This walk-through follows a small designed protein, a minibinder of 90 residues, as mutations are tried on its predicted interface with a target. The target is a PAAR motif-containing protein; proteins of this family typically cap the spike of the type VI secretion system, which bacteria use to inject toxins into other cells. The sequence used here may be one domain of the full protein.

Target sequence: MPGQLLHLGATVMCAHSGPAQPTKTEPRVLINGMPAVTAVAPYTVAGCTLLQPPGPCLTAQWVSTATRVRIGGAPALLSDGRAQCTPTGTPLTVSATQTRVKGT

The site combines a short strand, V29 to I31, with the loops around it: P2 and L5 near the start of the chain, P27 and R28 before the strand, N32 and G33 after it, R68 to G73, and the tail from T99 to T104. Two features matter to a binder. The site is rich in positive charge (R28, R68, R70, R100, K102), and between those charges lie greasy side chains such as V29, L30, V69, I71 and V101.

Starting binder sequence: DEAALEAKFEEAAELAREMIRGMEPEAGDLRVVPPDPNNPNITFTATLSALDQERVEKDGRLLVRRRFRITLNMPDGTESREFEHEHEAD

Co-folded model of the target and the binder:
Amino acid sequence: MPGQLLHLGATVMCAHSGPAQPTKTEPRVLINGMPAVTAVAPYTVAGCTLLQPPGPCLTAQWVSTATRVRIGGAPALLSDGRAQCTPTGTPLTVSATQTRVKGT
Amino acid sequence: DEAALEAKFEEAAELAREMIRGMEPEAGDLRVVPPDPNNPNITFTATLSALDQERVEKDGRLLVRRRFRITLNMPDGTESREFEHEHEAD
Repeated sequence: MPGQLLHLGATVMCAHSGPAQPTKTEPRVLINGMPAVTAVAPYTVAGCTLLQPPGPCLTAQWVSTATRVRIGGAPALLSDGRAQCTPTGTPLTVSATQTRVKGT
Repeated sequence: DEAALEAKFEEAAELAREMIRGMEPEAGDLRVVPPDPNNPNITFTATLSALDQERVEKDGRLLVRRRFRITLNMPDGTESREFEHEHEAD
């Protein structure tokens, strides 16, 4: 089932409302006018509200990504993909990206 | 001129080939920003549009033929070409 491709401007948050941002982008491919993001590098989380152990969420790694769309040699990220935060073990949520470009 | 135009299409198509096997046909467009082949310190933009796909059999192998369009966005106008890429079926 195809998912929506993520770009730098996508809204991604940890389970505790902490915004997550990519640490690398692919500037040679623009989705909705913004650089694509891939599984080449982890996300960072800032402002996670879980202050008790194991929190806060600090980084996130994608564990389910595109299987066929590669951008700059790395798998694309999809709105229905899965990422897991460290040290909490909790997921990221993609609430917005764009609706035109989809893939697997 | 014609050779410079051809080189730009080939640069954009090369970027597209790694992406196209996974893109949804006719679902949407994205832009690619390849370096200009005549001046690698300069980039240009091109639109990649995923067109249809079909399954074909050649020499006993199942292949997927992906069609896509590259549209060059240049100050003096736009130019478009269609391309094909075949890859093995999953």

The binder meets this site with the end of its first helix (L15 to G22), the loop that follows (residues 23 to 29) and the start of its first strand (L30 to V32). In the starting model, the binder's E18 hydrogen-bonds to the backbone of the target's G72 and G73, its M19 rests on V29 and I71, and its D90 forms a salt bridge with R68. Every structure here is a computed model, and whether a mutation helps, hurts or leaves binding unchanged is likewise a computed judgment, not a measurement.

Each mutant below is built on the working design, meaning the best one so far.

## Mutant 1: K8M, M23I and P25Q

K8 lies in the first helix, M23 and P25 in the loop after it. With all three mutations, recognition of the target is predicted to be far better, so this becomes the working design. Residue 8 has no steady contact with the target before or after. M23 only grazes the target's tail and V69, whereas I23 settles against V69. P25 makes no lasting contact; Q25 hydrogen-bonds through its side chain to the backbone of T99 and R100, and pairs backbone to backbone with K102. Glutamine's polar side chain probably suits this exposed backbone, but the three mutations arrive together, so none can claim the gain.

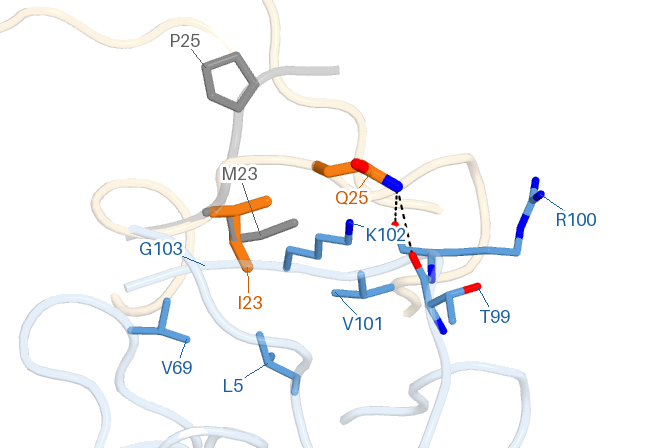
M23I and P25Q near the target's V69 and its T99 to G103 tail, with the old side chains in gray, the new ones in orange and the target's residues in blue. Each close-up shows one of several predicted models, with close polar atoms joined by dashes; some don't hold up in repeat predictions, and the text doesn't count them.

## Mutant 2: A27E

Residue 27 sits in the same binder loop, facing the target's R100. Applied to the working design, A27E is predicted to favor binding, and it is carried forward. A27 already touches R100 and hydrogen-bonds to it through its own backbone. E27 keeps both contacts and adds a salt bridge. The likely reason is charge: a negative side chain now faces a positive one.

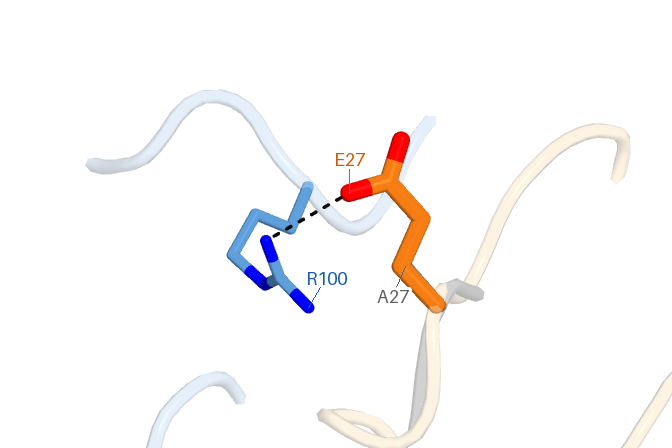
A27E beside the target's R100.

## Mutant 3: E18I, M19V and G22H

All three residues lie near the end of the binder's first helix. The bond with the target is predicted to be far weaker than in the working design, which stays as it was. In the working design, E18 bonds with R70, G72 and G73, M19 covers V29, V69 and I71, and G22 pairs backbone to backbone with T104. For the mutant, the model offers no trustworthy placement on the target, so there are no new contacts to interpret. Nor can the loss be assigned to any one of the three.

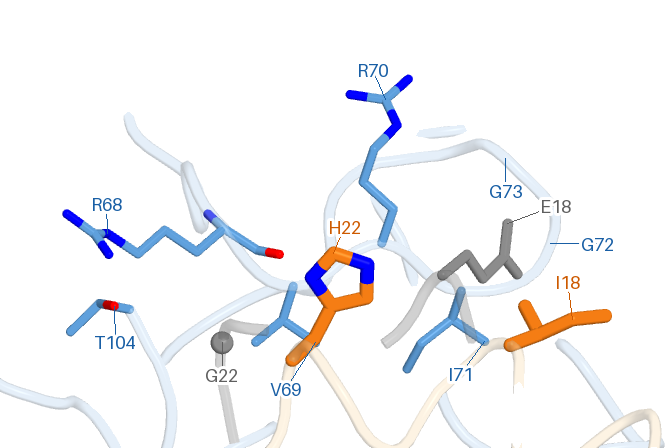
E18I and G22H near the target's R68 to G73 loop and T104.

## Mutant 4: E18P

This mutation changes residue 18 alone. Recognition of the target is predicted to stay about the same, and the working design is kept. P18 still pairs through its backbone with R70 and leans on that residue. It loses E18's contacts with I71 and G72, along with the side-chain hydrogen bonds to the backbone of G72 and G73. The contacts do not explain why losing those bonds costs so little.

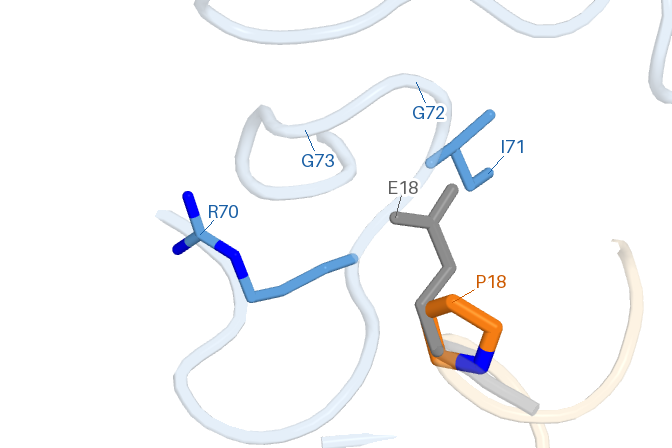
E18P near the target's R70, I71, G72 and G73.

## Mutant 5: G22Y, I23D and E27Q

These mutations fall at the helix end and in the loop after it. Applied together to the working design, they are predicted to disfavor binding strongly, and they are dropped. The whole binder shifts on the target. Y22 leans on V69 but loses G22's backbone bond with T104. D23 gives up the greasy contact with V69 for a salt bridge with R68. Q27 no longer has the charge that paired with R100. The new salt bridge evidently does not make up for the rest, though the shared change hides which mutation hurts most.

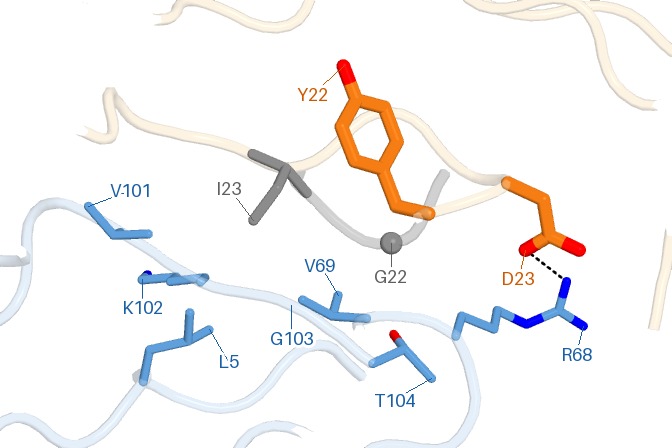
G22Y and I23D near the target's R68, V69 and tail residues V101 to T104.

## Mutant 6: E27T

Here residue 27 changes alone. The bond with the target is predicted to be far weaker than in the working design, which remains in place. E27 holds R100 with a salt bridge, a backbone hydrogen bond and close packing; T27 merely grazes it. Threonine is short and uncharged, which probably accounts for part of the loss. Charge is not the whole story, because the uncharged A27 also kept the backbone bond that T27 lacks.

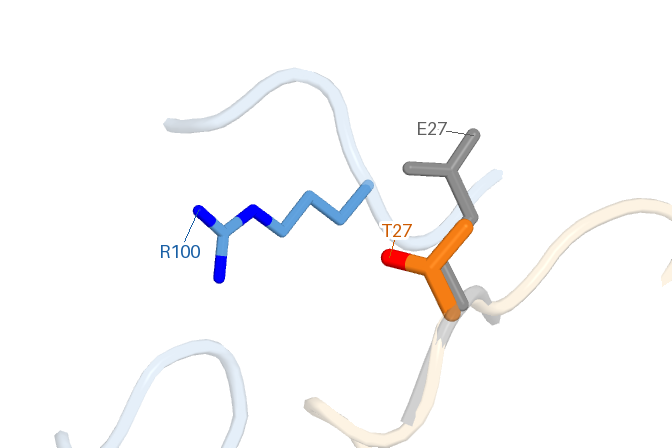
E27T beside the target's R100.

## Mutant 7: R21Y

R21 sits near the end of the binder's helix, close to the target's R68, so two positive charges are neighbors. With R21Y, recognition of the target is predicted to be about as good as before, and the working design is unchanged. Y21 still rests on R68 and the like-charge pairing is gone, while M19 loses its contact with V69. Removing the repulsion may be offset by that loss, but the contacts do not settle it.

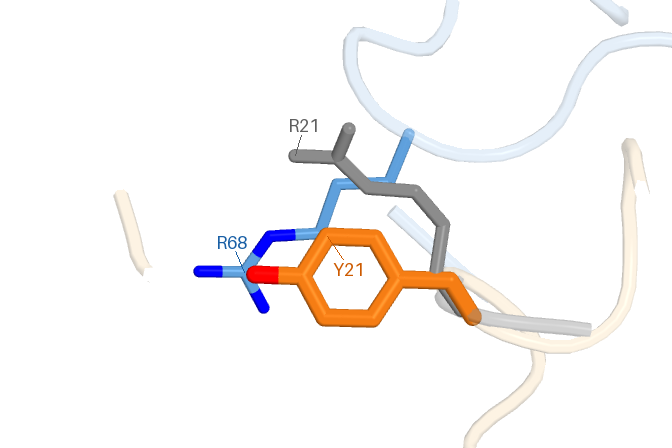
R21Y beside the target's R68.

## Mutant 8: V32N

V32 lies in the binder's first strand and has only slight contact with the target's R28. Applied to the working design, V32N is predicted to disfavor binding strongly, and it is not kept. N32 itself touches the target as lightly as V32 did, now reaching V29 as well. The losses appear nearby: E27 lets go of R100, and D29 loses its backbone pairing with the target's N32. Swapping a greasy residue for a polar one may disturb this stretch of the binder, though direct contacts at position 32 do not show how.

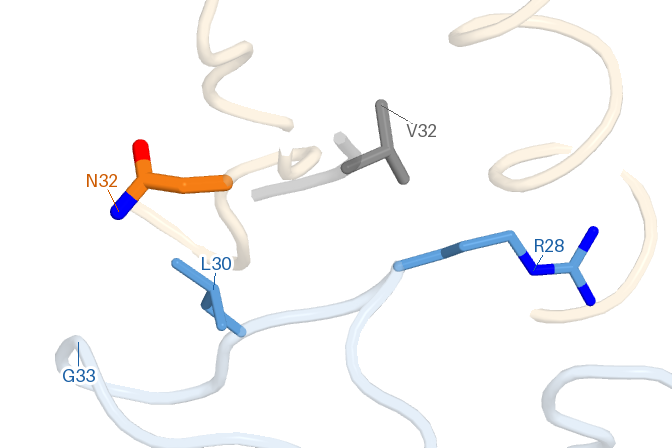
V32N near the target's R28, L30 and G33.

## Mutant 9: I23T

Residue 23, in the loop after the helix, now changes alone. The bond with the target is predicted to be far weaker than in the working design, which is retained. T23 still packs against V69, but M19 no longer does, and Q25 loses its hydrogen bond to the backbone of T99 and its backbone pairing with K102. Threonine is more polar than isoleucine, which probably makes it a poorer partner for greasy V69.

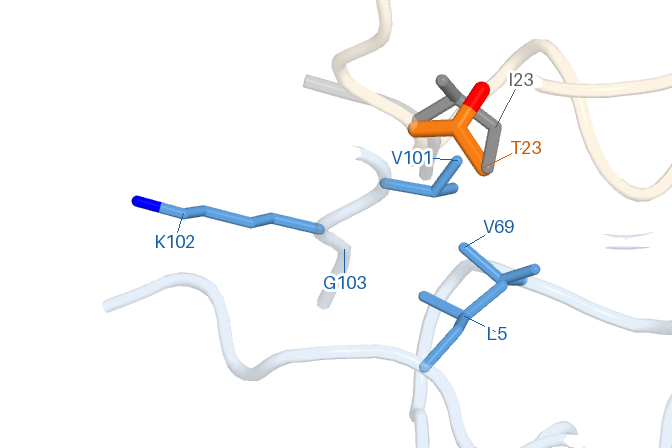
I23T near the target's L5, V69 and V101 to G103.

## Mutant 10: R21Q

Residue 21 again sits beside the target's R68. With R21Q, recognition of the target is predicted to hold at about the same level, and the working design stands. Q21 removes the like charge, still packs on R68 and adds a side-chain hydrogen bond to that residue's backbone. The contacts look slightly better than R21's, yet no predicted gain follows, and they do not say why.

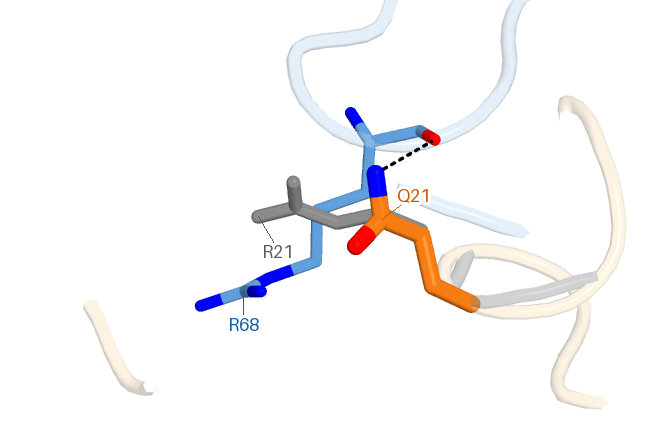
R21Q beside the target's R68.

## Mutant 11: I23A, E26K and D29E

All three mutations sit in the binder loop that runs along the target's tail. Applied together to the working design, they are predicted to disfavor binding strongly, and none is carried forward. K26 keeps the backbone pairing with R100. E29 keeps its salt bridge with R100 and its backbone bond with the target's N32. A23, by contrast, only skims V69, and Q25 again loses bonds to T99 and K102. Alanine's small size may leave V69 poorly covered, but this mutant cannot isolate that effect.

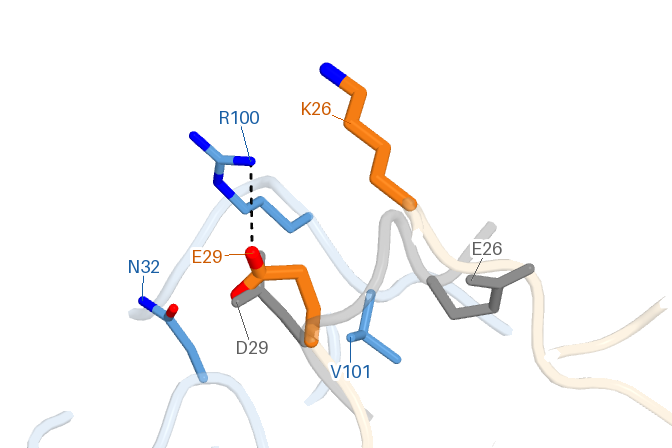
E26K and D29E near the target's N32, R100 and V101.

## Mutant 12: G22H

Residue 22, at the end of the helix, changes alone this time. The bond with the target is predicted to be far weaker than in the working design, which is kept. G22 pairs backbone to backbone with T104. H22 loses that bond and packs on R68 instead, while E18 leaves I71 and M19 leaves V69. Glycine has no side chain, so the likely problem is the bulk that histidine brings to a tight spot.

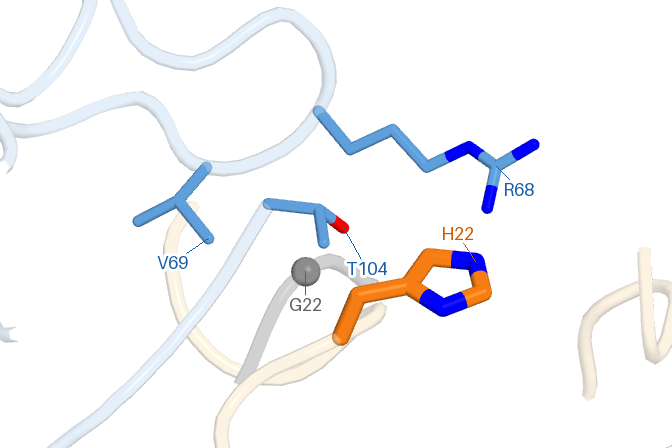
G22H near the target's R68, V69 and T104.

## Mutant 13: E26Y

E26 lies in the loop and pairs with R100 through its backbone. With E26Y, recognition of the target is predicted to be far poorer, and the working design stays. Y26 packs on V101 but loses the backbone pairing. E27 also loses its salt bridge with R100, and L30 loses its contact with V101. The large aromatic ring probably crowds its neighbors, costing more than its own new contact returns.

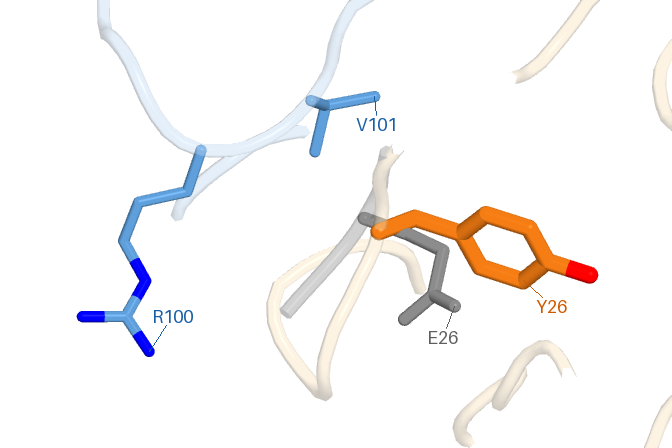
E26Y near the target's R100 and V101.

## Mutant 14: I23M, E24D and Q25I

These three neighbors sit at the start of the loop, and I23M restores the starting residue there. Applied to the working design, the trio is predicted to disfavor binding strongly, and it is set aside. M23 packs on V69 and V101. D24 loses E24's contact with P2 and its backbone bond with K102, and I25 has no steady hold on the target. Isoleucine cannot make Q25's side-chain hydrogen bonds, a probable part of the loss, but the three effects remain tangled.

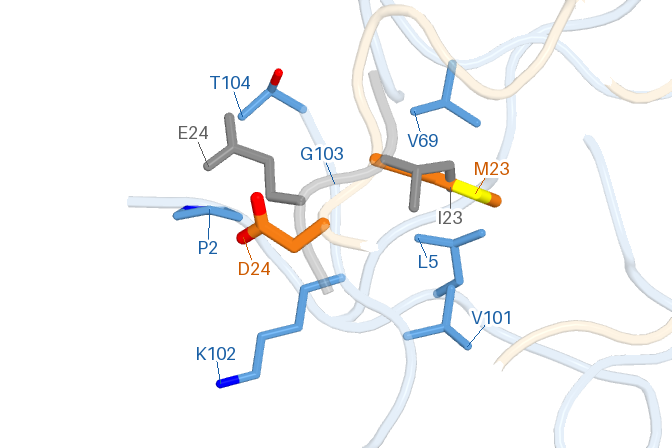
I23M and E24D near the target's P2, L5, V69 and V101 to T104.

## Mutant 15: R31K

R31 sits in the binder's first strand, paired backbone to backbone with the target's L30. With R31K, the bond with the target is predicted to be about as strong as in the working design, which is unchanged. K31 keeps the backbone pairing but no longer packs on L30. Lysine retains the positive charge, and the preserved backbone bond probably matters more here than the side chain.

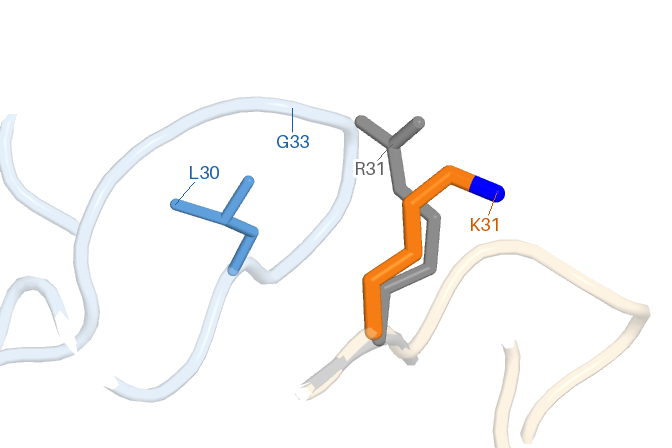
R31K near the target's L30 and G33.

## Mutant 16: G22P, I23L and R31P

Two of these mutations sit where helix meets loop, the third in the strand. Recognition of the target is predicted to be far poorer, and the working design is retained. The model again finds no dependable placement, so the new contacts cannot be read. What is at stake is clear: the backbone pairings of G22 with T104 and R31 with L30, and I23's grip on V69. Proline's rigid ring may upset either pairing, but the blame cannot be divided.

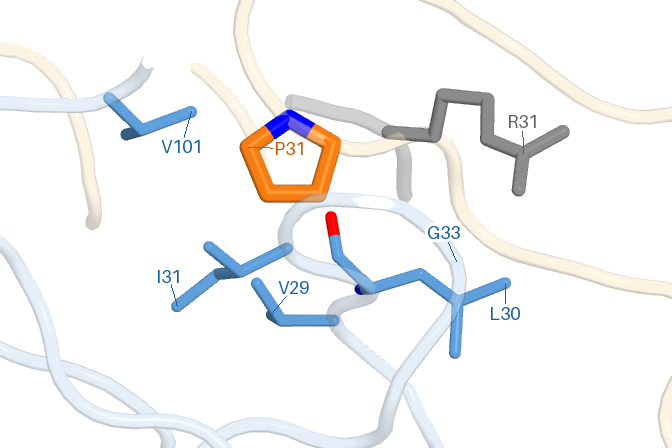
R31P laid onto the earlier design's pose, near the target's V29 to I31, G33 and V101.

## Mutant 17: L30F

L30 of the binder opens the strand and packs on the target's V101. Applied to the working design, L30F is predicted to disfavor binding strongly, and it is rejected. Yet F30 touches more of the target, reaching V29 and I31 as well as V101, and I23 gains contact with L5. The contacts therefore do not explain the result; the larger aromatic ring may simply fit badly.

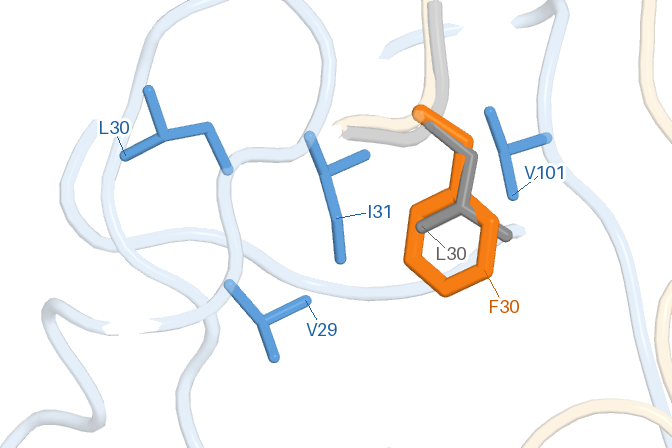
L30F near the target's V29, L30, I31 and V101.

## Mutant 18: R31H

Residue 31 changes alone once more. With R31H, the bond with the target is predicted to be about as strong as in the working design, which is not replaced. H31, like K31, keeps the backbone pairing with the target's L30 and gives up the packing on it. This fits the earlier inference that the backbone does most of the work here.

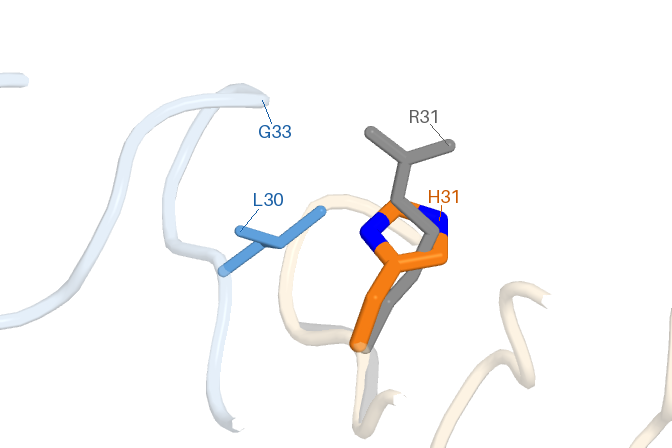
R31H near the target's L30 and G33.

## The final design

The best design is the starting binder with K8M, M23I, P25Q and A27E, and it is predicted to bind far better than the start.

Final binder sequence: DEAALEAMFEEAAELAREMIRGIEQEEGDLRVVPPDPNNPNITFTATLSALDQERVEKDGRLLVRRRFRITLNMPDGTESREFEHEHEAD

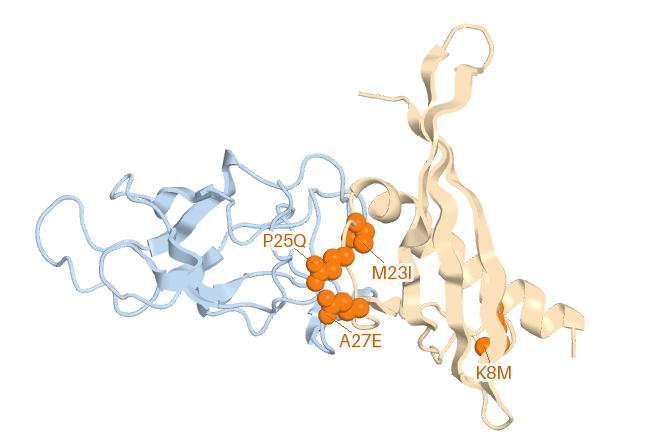
The whole final complex, with the target in pale blue, the binder in pale orange and the side chains that differ from the start as orange spheres.

## What this target wants from a binder

The predictions favor a binder loop that follows the target's tail closely. At position 27, facing R100, they favor a long, negative side chain: glutamate is preferred to alanine, and threonine does badly. At position 25, glutamine can reach the tail's exposed backbone, although its benefit was never separated from that of its neighbors.

Position 23 favors a greasy, branched side chain against V69. Threonine alone is costly; alanine, aspartate, methionine and leucine appear only in poorly ranked combinations, so their own effects are uncertain. Position 22 favors glycine, since histidine alone is harmful, and tyrosine and proline fare no better in company. At position 26, tyrosine is best avoided, as the backbone pairing with R100 goes with it.

In the strand, leucine at 30 is preferred to the larger phenylalanine, and valine at 32 to polar asparagine. Position 31 is forgiving: arginine, lysine and histidine rank alike, all keeping the backbone bond with the target's L30. Proline there remains doubtful, having been seen only alongside other mutations.

The helix offers freedom too. Position 21 accepts arginine, tyrosine or glutamine beside R68, and position 18 accepts proline despite the lost hydrogen bonds. The broader lesson is that a new contact is not a gain in itself. The predictions favor mutations that add a fitting partner while leaving the neighboring contacts in place.